# Reading an antibody interface, one mutation at a time

## The two partners and the site

The target is a DUF3368 domain-containing protein from Cyanophyceae; the sequence shown may be only one domain of it.

Target: MLIKRVIINSSPLIVLFKSKQTDLLPQLFDEILVPGAVWDEVTAGRKNDVAATGLMKVSWAQRIEMTEISPEVLAWDLGKGESAVLGLALKKPGFAVIIDDRAARRCAQSFGVVTMLF

The binder is an antibody Fv, a heavy and a light variable chain, numbered sequentially along each chain as shown.

Starting design: VH: QVQLVQSGAEVKKPGASVKVSCKASGYDLRFNLVTWVRQAPGQGLEWMGWILALFGLTNYAQRLQGRVTMTTDTSTSTAYMELRSLRSDDTAVYYCARLVFDPSSRYHRWFDPWGQGTLVTVSS VL: DIQMTQSPSSLSASVGDRVTITCRASQSISDRVNWYQQKPGKAPKLLISAGSDLQSGVPSRFSGSGSGTDFTLTISSLQPDDFATYYCQQYQGMSATFGQGTKLEIK

Computed backbone of the complex, before any changes:
């Protein structure tokens, strides 16, 4: 089954921007969600950081604010960005998550959230 | 500069499997789709599917679904195509090719470069 | 899903002739057509992208035209090096379909 809708974490975004490969994302996917916590993490860095400036310029990234994260996700004690990604995925059926952390992957699998290995 | 080099010719019996390799150089395999296309003797080109190593994503031609597996090893910059349950009509030259997106547009795309091809012969 | 019907399947022509090869798509594909040349024992070589964009190093006697469903590859003055099989190729997303090919033989 083709995956067309994704929620992406900070580390994959930063790597893609620094390698100048972010144009691949809108070619693969129809919707690309970035939780507010992830957005803030990527953009909080140094001035002239390629990822920070790049994320603010692209038209394909949708910033999504999270008002609360399910206690079931919080129990996994993940990083703030990863918790936001998985919390959003539980509220958005049909979205896959792009993550690279082993604990976050195991959390996603425990909830039946489709993961894409980065 | 940019180059795809494939493994050598193979002879197989019906019912066996074959795994063809495609080594990429001059670019980063992780971020670029590899497409597989085959050509039976005296016939045209048949698109088989693609793989993107970055996310482990694959898309296979419906006719081959269930018999084909595409994989990559990014540490060796090599893509693989495995075709199982071989039949005599799987005899073909198998090509790998890089899918190129037009840098001025997200819209246009083509195959360049191609590997040199790998002849797979299926005979009893 | 989208089929490409290529014609003729083969043709013979003399050096200096104008040669036209056509492709018809089963539904409108705008300008999402590429043309490849393949010589015996060799991998295909891209000639034309986006319906009409000539690739670097391809002689100017090659041209592509068309939009929607009907596409044409033209060789304005056939040369001996042009003996080959030609394929049109459409794409949808990252999937592709090739026409069945046109074998061009020199008389």
């Amino acid at each position: 089954m083709l995956i067309k809708r994704v929620i992406i974490n900070s580390s994959p975004l930063i790597v893609l921007f620094k390698s100048k490969q972010t144009d691949l994302l809108p070619q693969l996917f129809d919707e690309i969600l970035v939780p507010g916590a992830v957005w803030d993490e990527v953009t909080a860095g140094r001035k002239n950081d390629v990822a920070a400036t790049g994320l603010m310029k692209v038209s394909w990234a949708q910033r999504i604010e999270m008002t609360e994260i399910s206690p079931e996700v919080l129990a996994w004690d993940l990083g703030k960005g990863e918790s936001a990604v998985l919390g959003l995925a539980l509220k958005k059926p049909g979205f896959a998550v792009i993550i690279d952390d082993r604990a976050a992957r195991r959390c996603a699998q425990s909830f039946g959230v489709v993961t894409m290995l980065f | 500069q940019v180059q795809l080099v494939q493994s050598g010719a193979e002879v197989k019996k019906p019912g066996a499997s074959v795994k063809v390799s495609c080594k990429a150089s001059g670019y980063d395999l992780r971020f670029n789709l590899v497409t597989w296309v085959r050509q039976a003797p005296g016939q045209g080109l048949e698109w088989m599917g693609w793989i993107l190593a970055l996310f482990g994503l694959t898309n296979y031609a419906q006719r081959l679904q269930g018999r084909v597996t595409m994989t990559t090893d990014t540490s060796t910059s090599t893509a693989y195509m495995e075709l199982r349950s071989l039949r005599s009509d799987d005899t073909a030259v198998y090509y790998c090719a890089r899918l190129v997106f037009d840098p001025s547009s997200r819209y246009h795309r083509w195959f360049d470069p191609w590997g040199q091809g790998t002849l797979v012969t299926v005979s009893s | 899903d989208i089929q490409m019907t290529q014609s003729p399947s083969s043709l013979s022509a003399s050096v200096g002739d104008r040669v036209t090869i056509t492709c018809r798509a089963s539904q409108s594909i705008s300008d999402r057509v590429n043309w490849y040349q393949q010589k015996p024992g060799k991998a295909p070589k891209l000639l034309i992208s986006a319906g009409s964009d000539l690739q670097s190093g391809v002689p100017s006697r090659f041209s592509g035209s068309g939009s929607g469903t009907d596409f044409t590859l033209t060789i304005s003055s056939l040369q001996p090096d042009d003996f080959a099989t030609y394929y049109c190729q459409q794409y949808q997303g990252m999937s592709a379909t090739f026409g069945q090919g046109t074998k061009l033989e020199i008389k």

All structures and outcomes here are computed, not measured, and whether any of these designs really binds is unknown.

The target's site is largely apolar. Leu16, Leu24, Leu25 and Leu28 lie in helices, Ile98 in a strand, and Leu2, Phe29, Met116, Leu117 and Phe118 in loops. Gln21, Asp23 and Gln27 add polar character.

In the starting model, heavy CDR-H2 covers much of this surface. Heavy Phe55 sits among Leu25, Leu28, Phe29, Ile98, Met116 and Phe118 of the target, flanked by heavy Leu52, Leu54, Leu57 and Asn59. Heavy Phe31 in CDR-H1 lies against Leu16, Ser19 and Gln21, while CDR-H3 and light Met94 reach the Pro26–Leu28 stretch. Each step below is compared with the reference, meaning the best design so far.

## Heavy CDR-H3 and CDR-H2

The first step combines three heavy CDR-H3 mutations: p.Phe101Leu, p.Asp102Gln and p.Pro103Leu. Phe101 rests on target Gln27; the other two have no steady target contact. The trio is inferior by the score, so the reference stays. Leu101 keeps Gln27, and the new Gln102 and Leu103 make only marginal contacts with Gln27 and Asp23. Meanwhile, heavy Leu52 and Phe55 lose Leu28, and heavy Arg106 loses Pro26. Those losses plausibly outweigh the small gains, though no single mutation can be blamed.

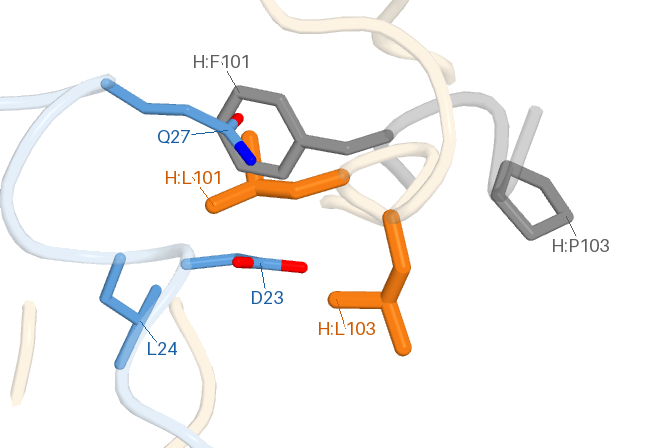
Heavy p.Phe101Leu and p.Pro103Leu near target Asp23, Leu24 and Gln27, with the old side chains gray, the new ones orange and the target's residues blue. The close-ups each come from a single predicted structure, whose polar contacts are dashed; a bond that most other predictions lack is treated as absent in the text.

Next come heavy p.Leu52Met, p.Leu54Arg and p.Phe101Leu. In the reference, Leu52 touches target Leu24 and Leu28, Leu54 touches Phe118, and Phe101 touches Gln27. This combination is expected to hurt badly, and the reference is unchanged. The model gives no reliable placement for the variant, so its new contacts cannot be read. One plausible factor is the charge of Arg54, which suits an apolar surface poorly.

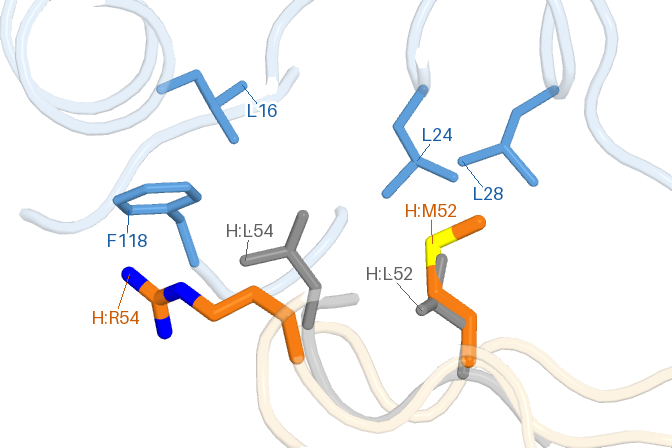
Heavy p.Leu52Met and p.Leu54Arg laid onto the earlier design's pose, near target Leu16, Leu24, Leu28 and Phe118.

A single mutation follows in CDR-H2: heavy p.Leu57Met. Leu57 lies against target Phe29 and Met116. The change is superior by the score and becomes the new reference. Met57 keeps both contacts and adds Leu28, while heavy Trp50 gains Leu2. Methionine is longer and more flexible than leucine yet still apolar, which probably lets it cover more of this greasy patch.

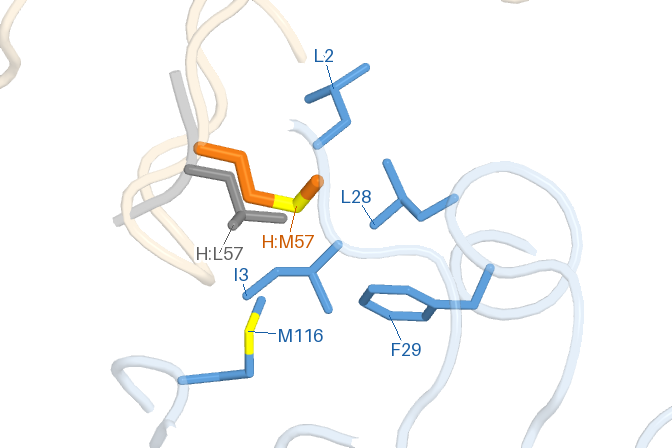
Heavy p.Leu57Met beside target Leu2, Ile3, Leu28, Phe29 and Met116.

## CDR-H3, CDR-L3 and the surrounding loops

This step joins heavy p.Arg106Lys and p.Tyr107Met to light p.Met94Leu. Arg106 hydrogen-bonds to target Gln27 through its backbone, Tyr107 has no steady contact, and light Met94 lies on Leu28. Together they are expected to help, and the reference moves forward with all three. Lys106 retains the backbone hydrogen bond and forms a salt bridge with Asp23, a sensible pairing of opposite charges. Met107 still lacks a steady contact, and light Leu94 only grazes Gln27 and Leu28. The new salt bridge may account for the gain, but the mutations are not separated.

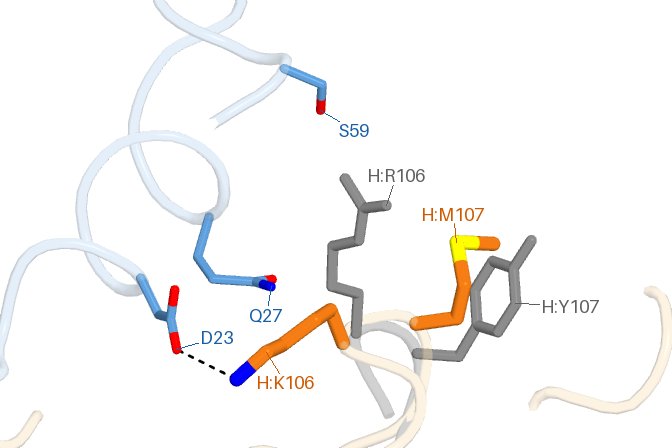
Heavy p.Arg106Lys and p.Tyr107Met near target Asp23, Gln27 and Ser59.

Three heavy loops change at once with p.Phe31Tyr, p.Phe55Ile and p.Arg109Met. Phe31 touches target Leu16 and Gln21, Phe55 fills its six-residue apolar cluster, and Arg109 hydrogen-bonds to Gln27. By the score the result is far inferior, leaving the reference in place. No trustworthy pose is available to show new contacts. Isoleucine is smaller than phenylalanine and methionine cannot replace arginine's hydrogen bond, so either loss could contribute.

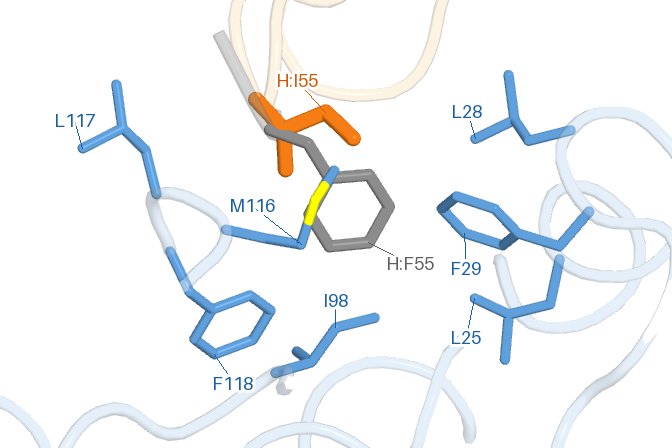
Heavy p.Phe55Ile laid onto the earlier design's pose, among target Leu25, Leu28, Phe29, Ile98, Met116, Leu117 and Phe118.

Now heavy p.Arg30Phe and p.Gly56Gln are paired with light p.Met94Leu's successor, p.Leu94Phe. Arg30 has no steady contact, Gly56 brushes target Leu117, and light Leu94 makes light contact with Gln27 and Leu28. The set is inferior by the score and is not carried forward. Yet Gln56 now rests on Leu117 and light Phe94 lies firmly on Gln27 and Leu28. Phe30 gains nothing steady, and heavy Leu52 loses Leu24. Added bulk may disturb the neighbouring fit, but the contacts do not fully explain the result.

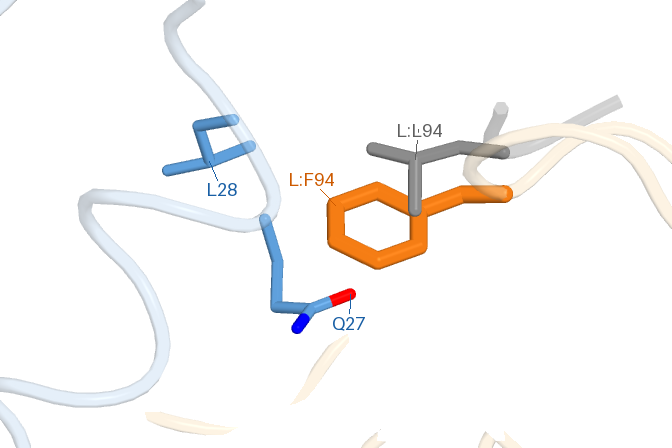
Light p.Leu94Phe against target Gln27 and Leu28.

One CDR-H3 mutation is tested alone: heavy p.Asp102Gln. Asp102 has no steady contact with the target. Even so, the mutation is expected to hurt a great deal, and the reference keeps its aspartate. Gln102 touches nothing steadily either. What changes is nearby: heavy Lys106 loses both its salt bridge with target Asp23 and its backbone hydrogen bond to Gln27, while heavy Met107 gains a contact with Gln27. Removing a negative charge may upset the loop that positions Lys106.

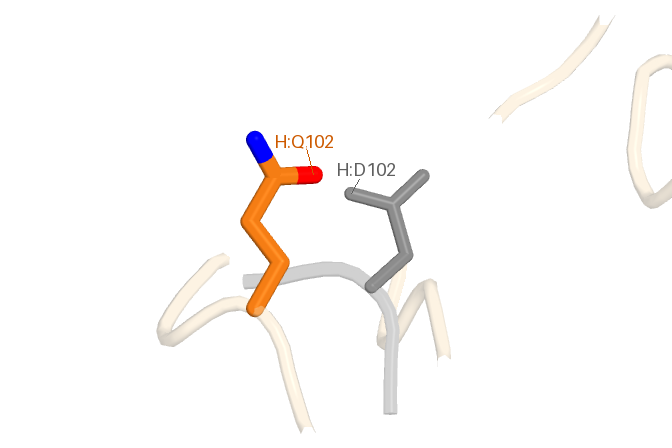
Heavy p.Asp102Gln in CDR-H3, with no target residue close enough to be drawn.

## CDR-H1 and its neighbours

Heavy p.Leu33Phe enlarges a CDR-H1 residue that only skims target Leu24. By the score it is inferior, and Leu33 remains in the reference. Phe33 does settle on Leu28, and heavy Phe31 gains Leu24. In exchange, heavy Leu52 loses Leu24, and the hydrogen bonds from heavy Lys106 and Arg109 to Gln27 disappear. The larger ring probably crowds its surroundings, costing more than it adds.

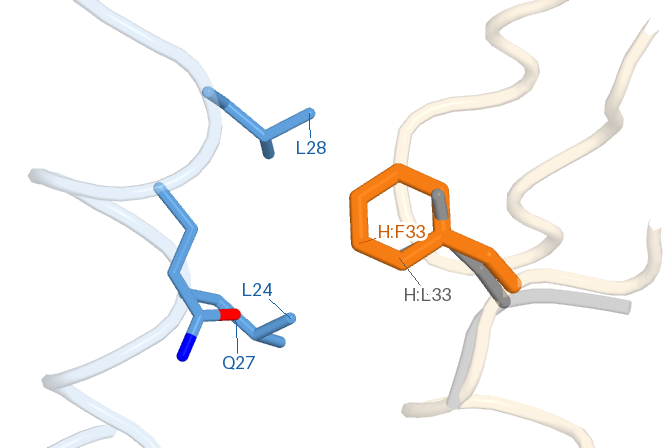
Heavy p.Leu33Phe near target Leu24, Gln27 and Leu28.

The next trio is heavy p.Arg30Asp, p.Leu52Tyr and p.Leu54Tyr. Arg30 has no steady contact; Leu52 covers target Leu24 and Leu28, and Leu54 covers Phe118. This version is expected to be much worse than the reference, which stands. Again the modelled placement is too uncertain to reveal new contacts. Two bulkier, more polar side chains may fit the leucine-rich surface poorly, though the effect of Asp30 is not separated from theirs.

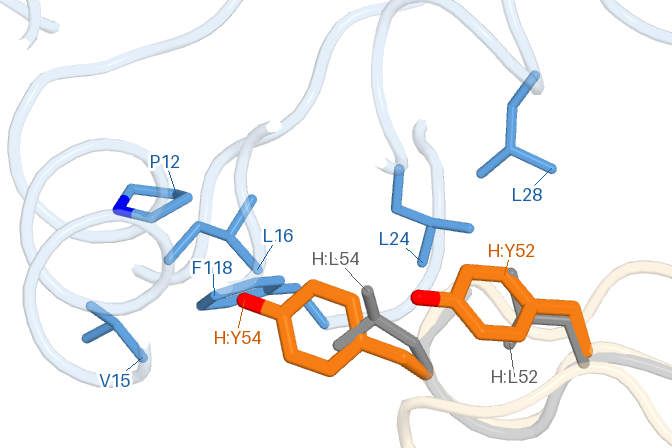
Heavy p.Leu52Tyr and p.Leu54Tyr laid onto the earlier design's pose, near target Pro12, Val15, Leu16, Leu24, Leu28 and Phe118.

Heavy p.Arg30Tyr and p.Phe101Leu are then combined with light p.Tyr91Met. Neither Arg30 nor light Tyr91 has a steady contact, whereas Phe101 touches target Leu24 and Gln27. The combination is superior by the score, so all three mutations enter the reference. Tyr30 just reaches Phe118, Leu101 keeps only Gln27, and light Met91 remains without contact. Several contacts go, including the Lys106–Asp23 salt bridge. However, heavy Phe55 gains a backbone-to-backbone hydrogen bond with Leu117, the backbone of heavy Asp102 bonds to Gln27, and heavy Arg109's side chain now also bonds to Gln27's backbone. This added hydrogen bonding plausibly compensates, but credit cannot be divided among the mutations.

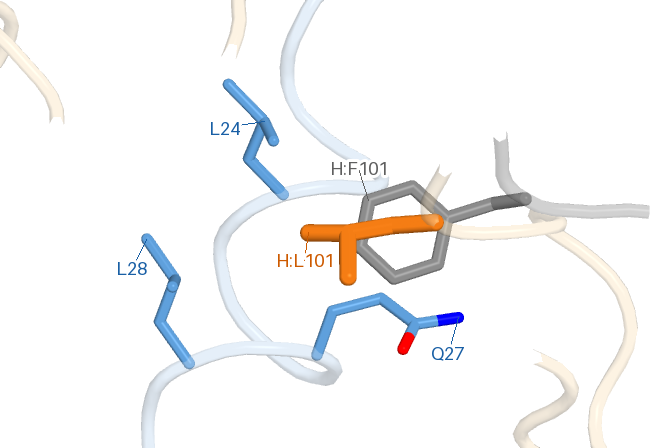
Heavy p.Phe101Leu near target Leu24, Gln27 and Leu28.

Heavy p.Phe31Met stands alone. Phe31 now lies on target Gln21 and Leu24. The mutation is expected to hurt, and phenylalanine stays in the reference. Met31 holds Gln21 but not Leu24; heavy Leu54 also loses Leu16, and heavy Arg109 loses its hydrogen bonds to Gln27. Methionine lacks the broad aromatic face of phenylalanine, which may be what organizes this edge.

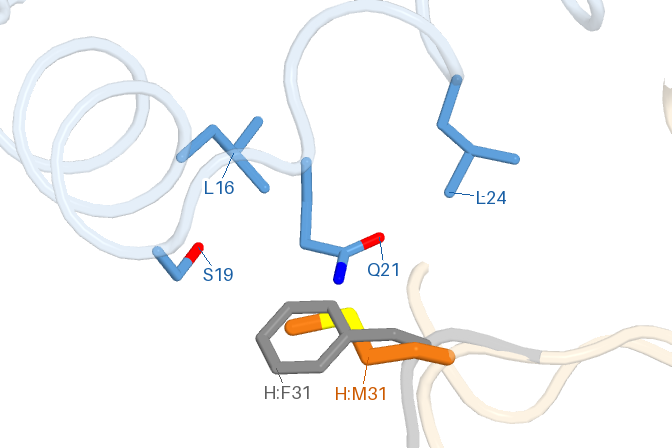
Heavy p.Phe31Met near target Leu16, Ser19, Gln21 and Leu24.

## CDR-H3 and CDR-H2 revisited

Heavy p.Asp102Gln returns in the updated reference, where the backbone of Asp102 hydrogen-bonds to target Gln27. This time the score hardly distinguishes the two, and the reference is retained. Gln102 makes the same backbone hydrogen bond, a contact that need not depend on side-chain charge. The Lys106 salt bridge is already absent from this reference, which may be why the swap is now tolerated.

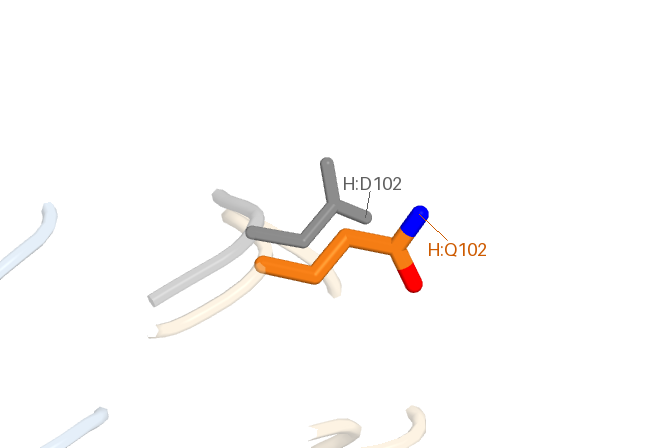
Heavy p.Asp102Gln in the updated design, with no target residue close enough to be drawn.

Another mixed step brings heavy p.Pro103Leu and p.His108Phe together with light p.Arg32Phe. Pro103 rests on target Asp23; His108 and light Arg32 have no steady contact. The score places this trio below the reference, which does not change. Leu103 keeps Asp23, and the two new phenylalanines contact nothing steadily. Heavy Arg109 loses its hydrogen bond to the backbone of Gln27, a plausible cost, although its source among the three is unresolved.

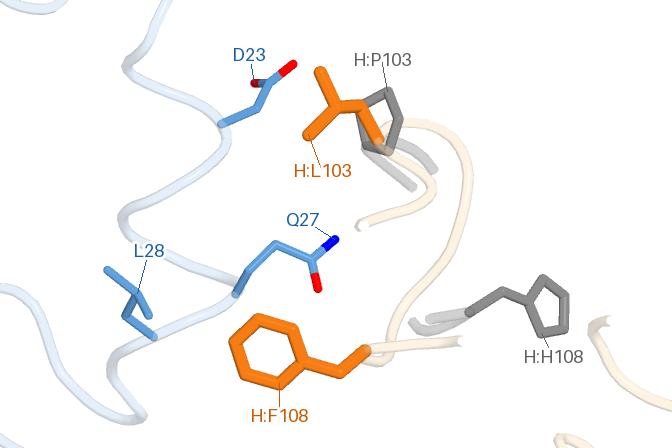
Heavy p.Pro103Leu and p.His108Phe near target Asp23, Gln27 and Leu28.

Heavy p.Leu54Val trims a CDR-H2 residue that touches target Leu16 and Phe118. The outcome is essentially level, and leucine is kept in the reference. Val54 still meets Phe118 but no longer Leu16. Valine is smaller but equally apolar, which probably preserves enough of the fit.

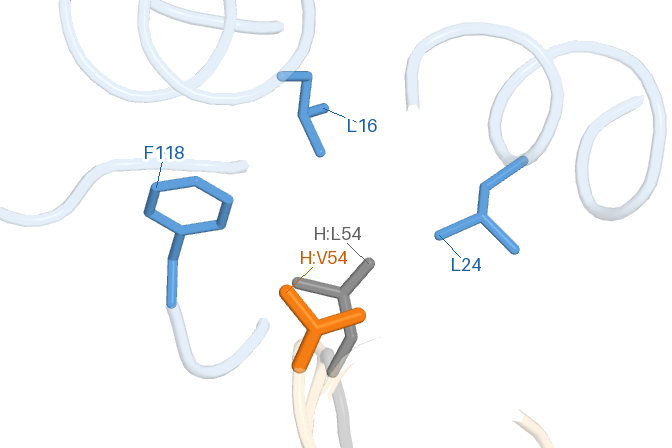
Heavy p.Leu54Val near target Leu16, Leu24 and Phe118.

The steps end here, and the last reference is the overall best. It carries heavy p.Arg30Tyr, p.Leu57Met, p.Phe101Leu, p.Arg106Lys and p.Tyr107Met, with light p.Tyr91Met and p.Met94Leu. It is predicted to be far superior to the starting design, and its modelled interface is confident.

Final design: VH: QVQLVQSGAEVKKPGASVKVSCKASGYDLYFNLVTWVRQAPGQGLEWMGWILALFGMTNYAQRLQGRVTMTTDTSTSTAYMELRSLRSDDTAVYYCARLVLDPSSKMHRWFDPWGQGTLVTVSS VL: DIQMTQSPSSLSASVGDRVTITCRASQSISDRVNWYQQKPGKAPKLLISAGSDLQSGVPSRFSGSGSGTDFTLTISSLQPDDFATYYCQQMQGLSATFGQGTKLEIK

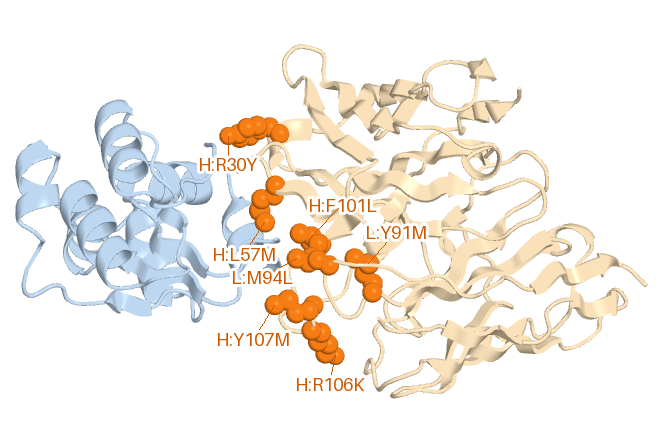
The whole final complex, with the target pale blue, the binder pale orange and the side chains that differ from the start shown as orange spheres.

## What this target wants from a binder

The predictions favor an apolar CDR-H2 set against the target's leucine-rich surface. Heavy Phe55 is its centre, in contact with six target residues; its replacement by isoleucine appears only in a failing group, so the need for an aromatic there is likely but unproven. At position 57, methionine is the clearest single gain. Position 54 accepts leucine or valine about equally, while arginine and tyrosine appear there only in groups that score far worse. Leucine at 52 is also the safer choice, with the same caution.

In CDR-H1, phenylalanine at 31 is favored over methionine, and leucine at 33 over the bulkier phenylalanine. Tyrosine at 30 belongs to a successful group, but its own share is unknown.

CDR-H3 should hold target Gln27 through hydrogen bonds. Heavy Arg109 matters here: its bonds to Gln27 weaken or vanish in several inferior variants. Leucine at 101 fares differently in different groups, so its value depends on context. So does the charge at 102, where glutamine is costly in one background and neutral in another. A lysine at 106 can pair with Asp23, but the best design does without that salt bridge. Leucine at 103 occurs only in inferior groups, which mildly favors keeping proline.

On the light chain, leucine at 94 is a reasonable choice, and the larger phenylalanine has no support so far. Above all, the predictions advise against adding charge or bulk to the apolar patch, and against judging a mutation by its new contacts alone: several variants gain a contact and still score worse because neighbours lose theirs.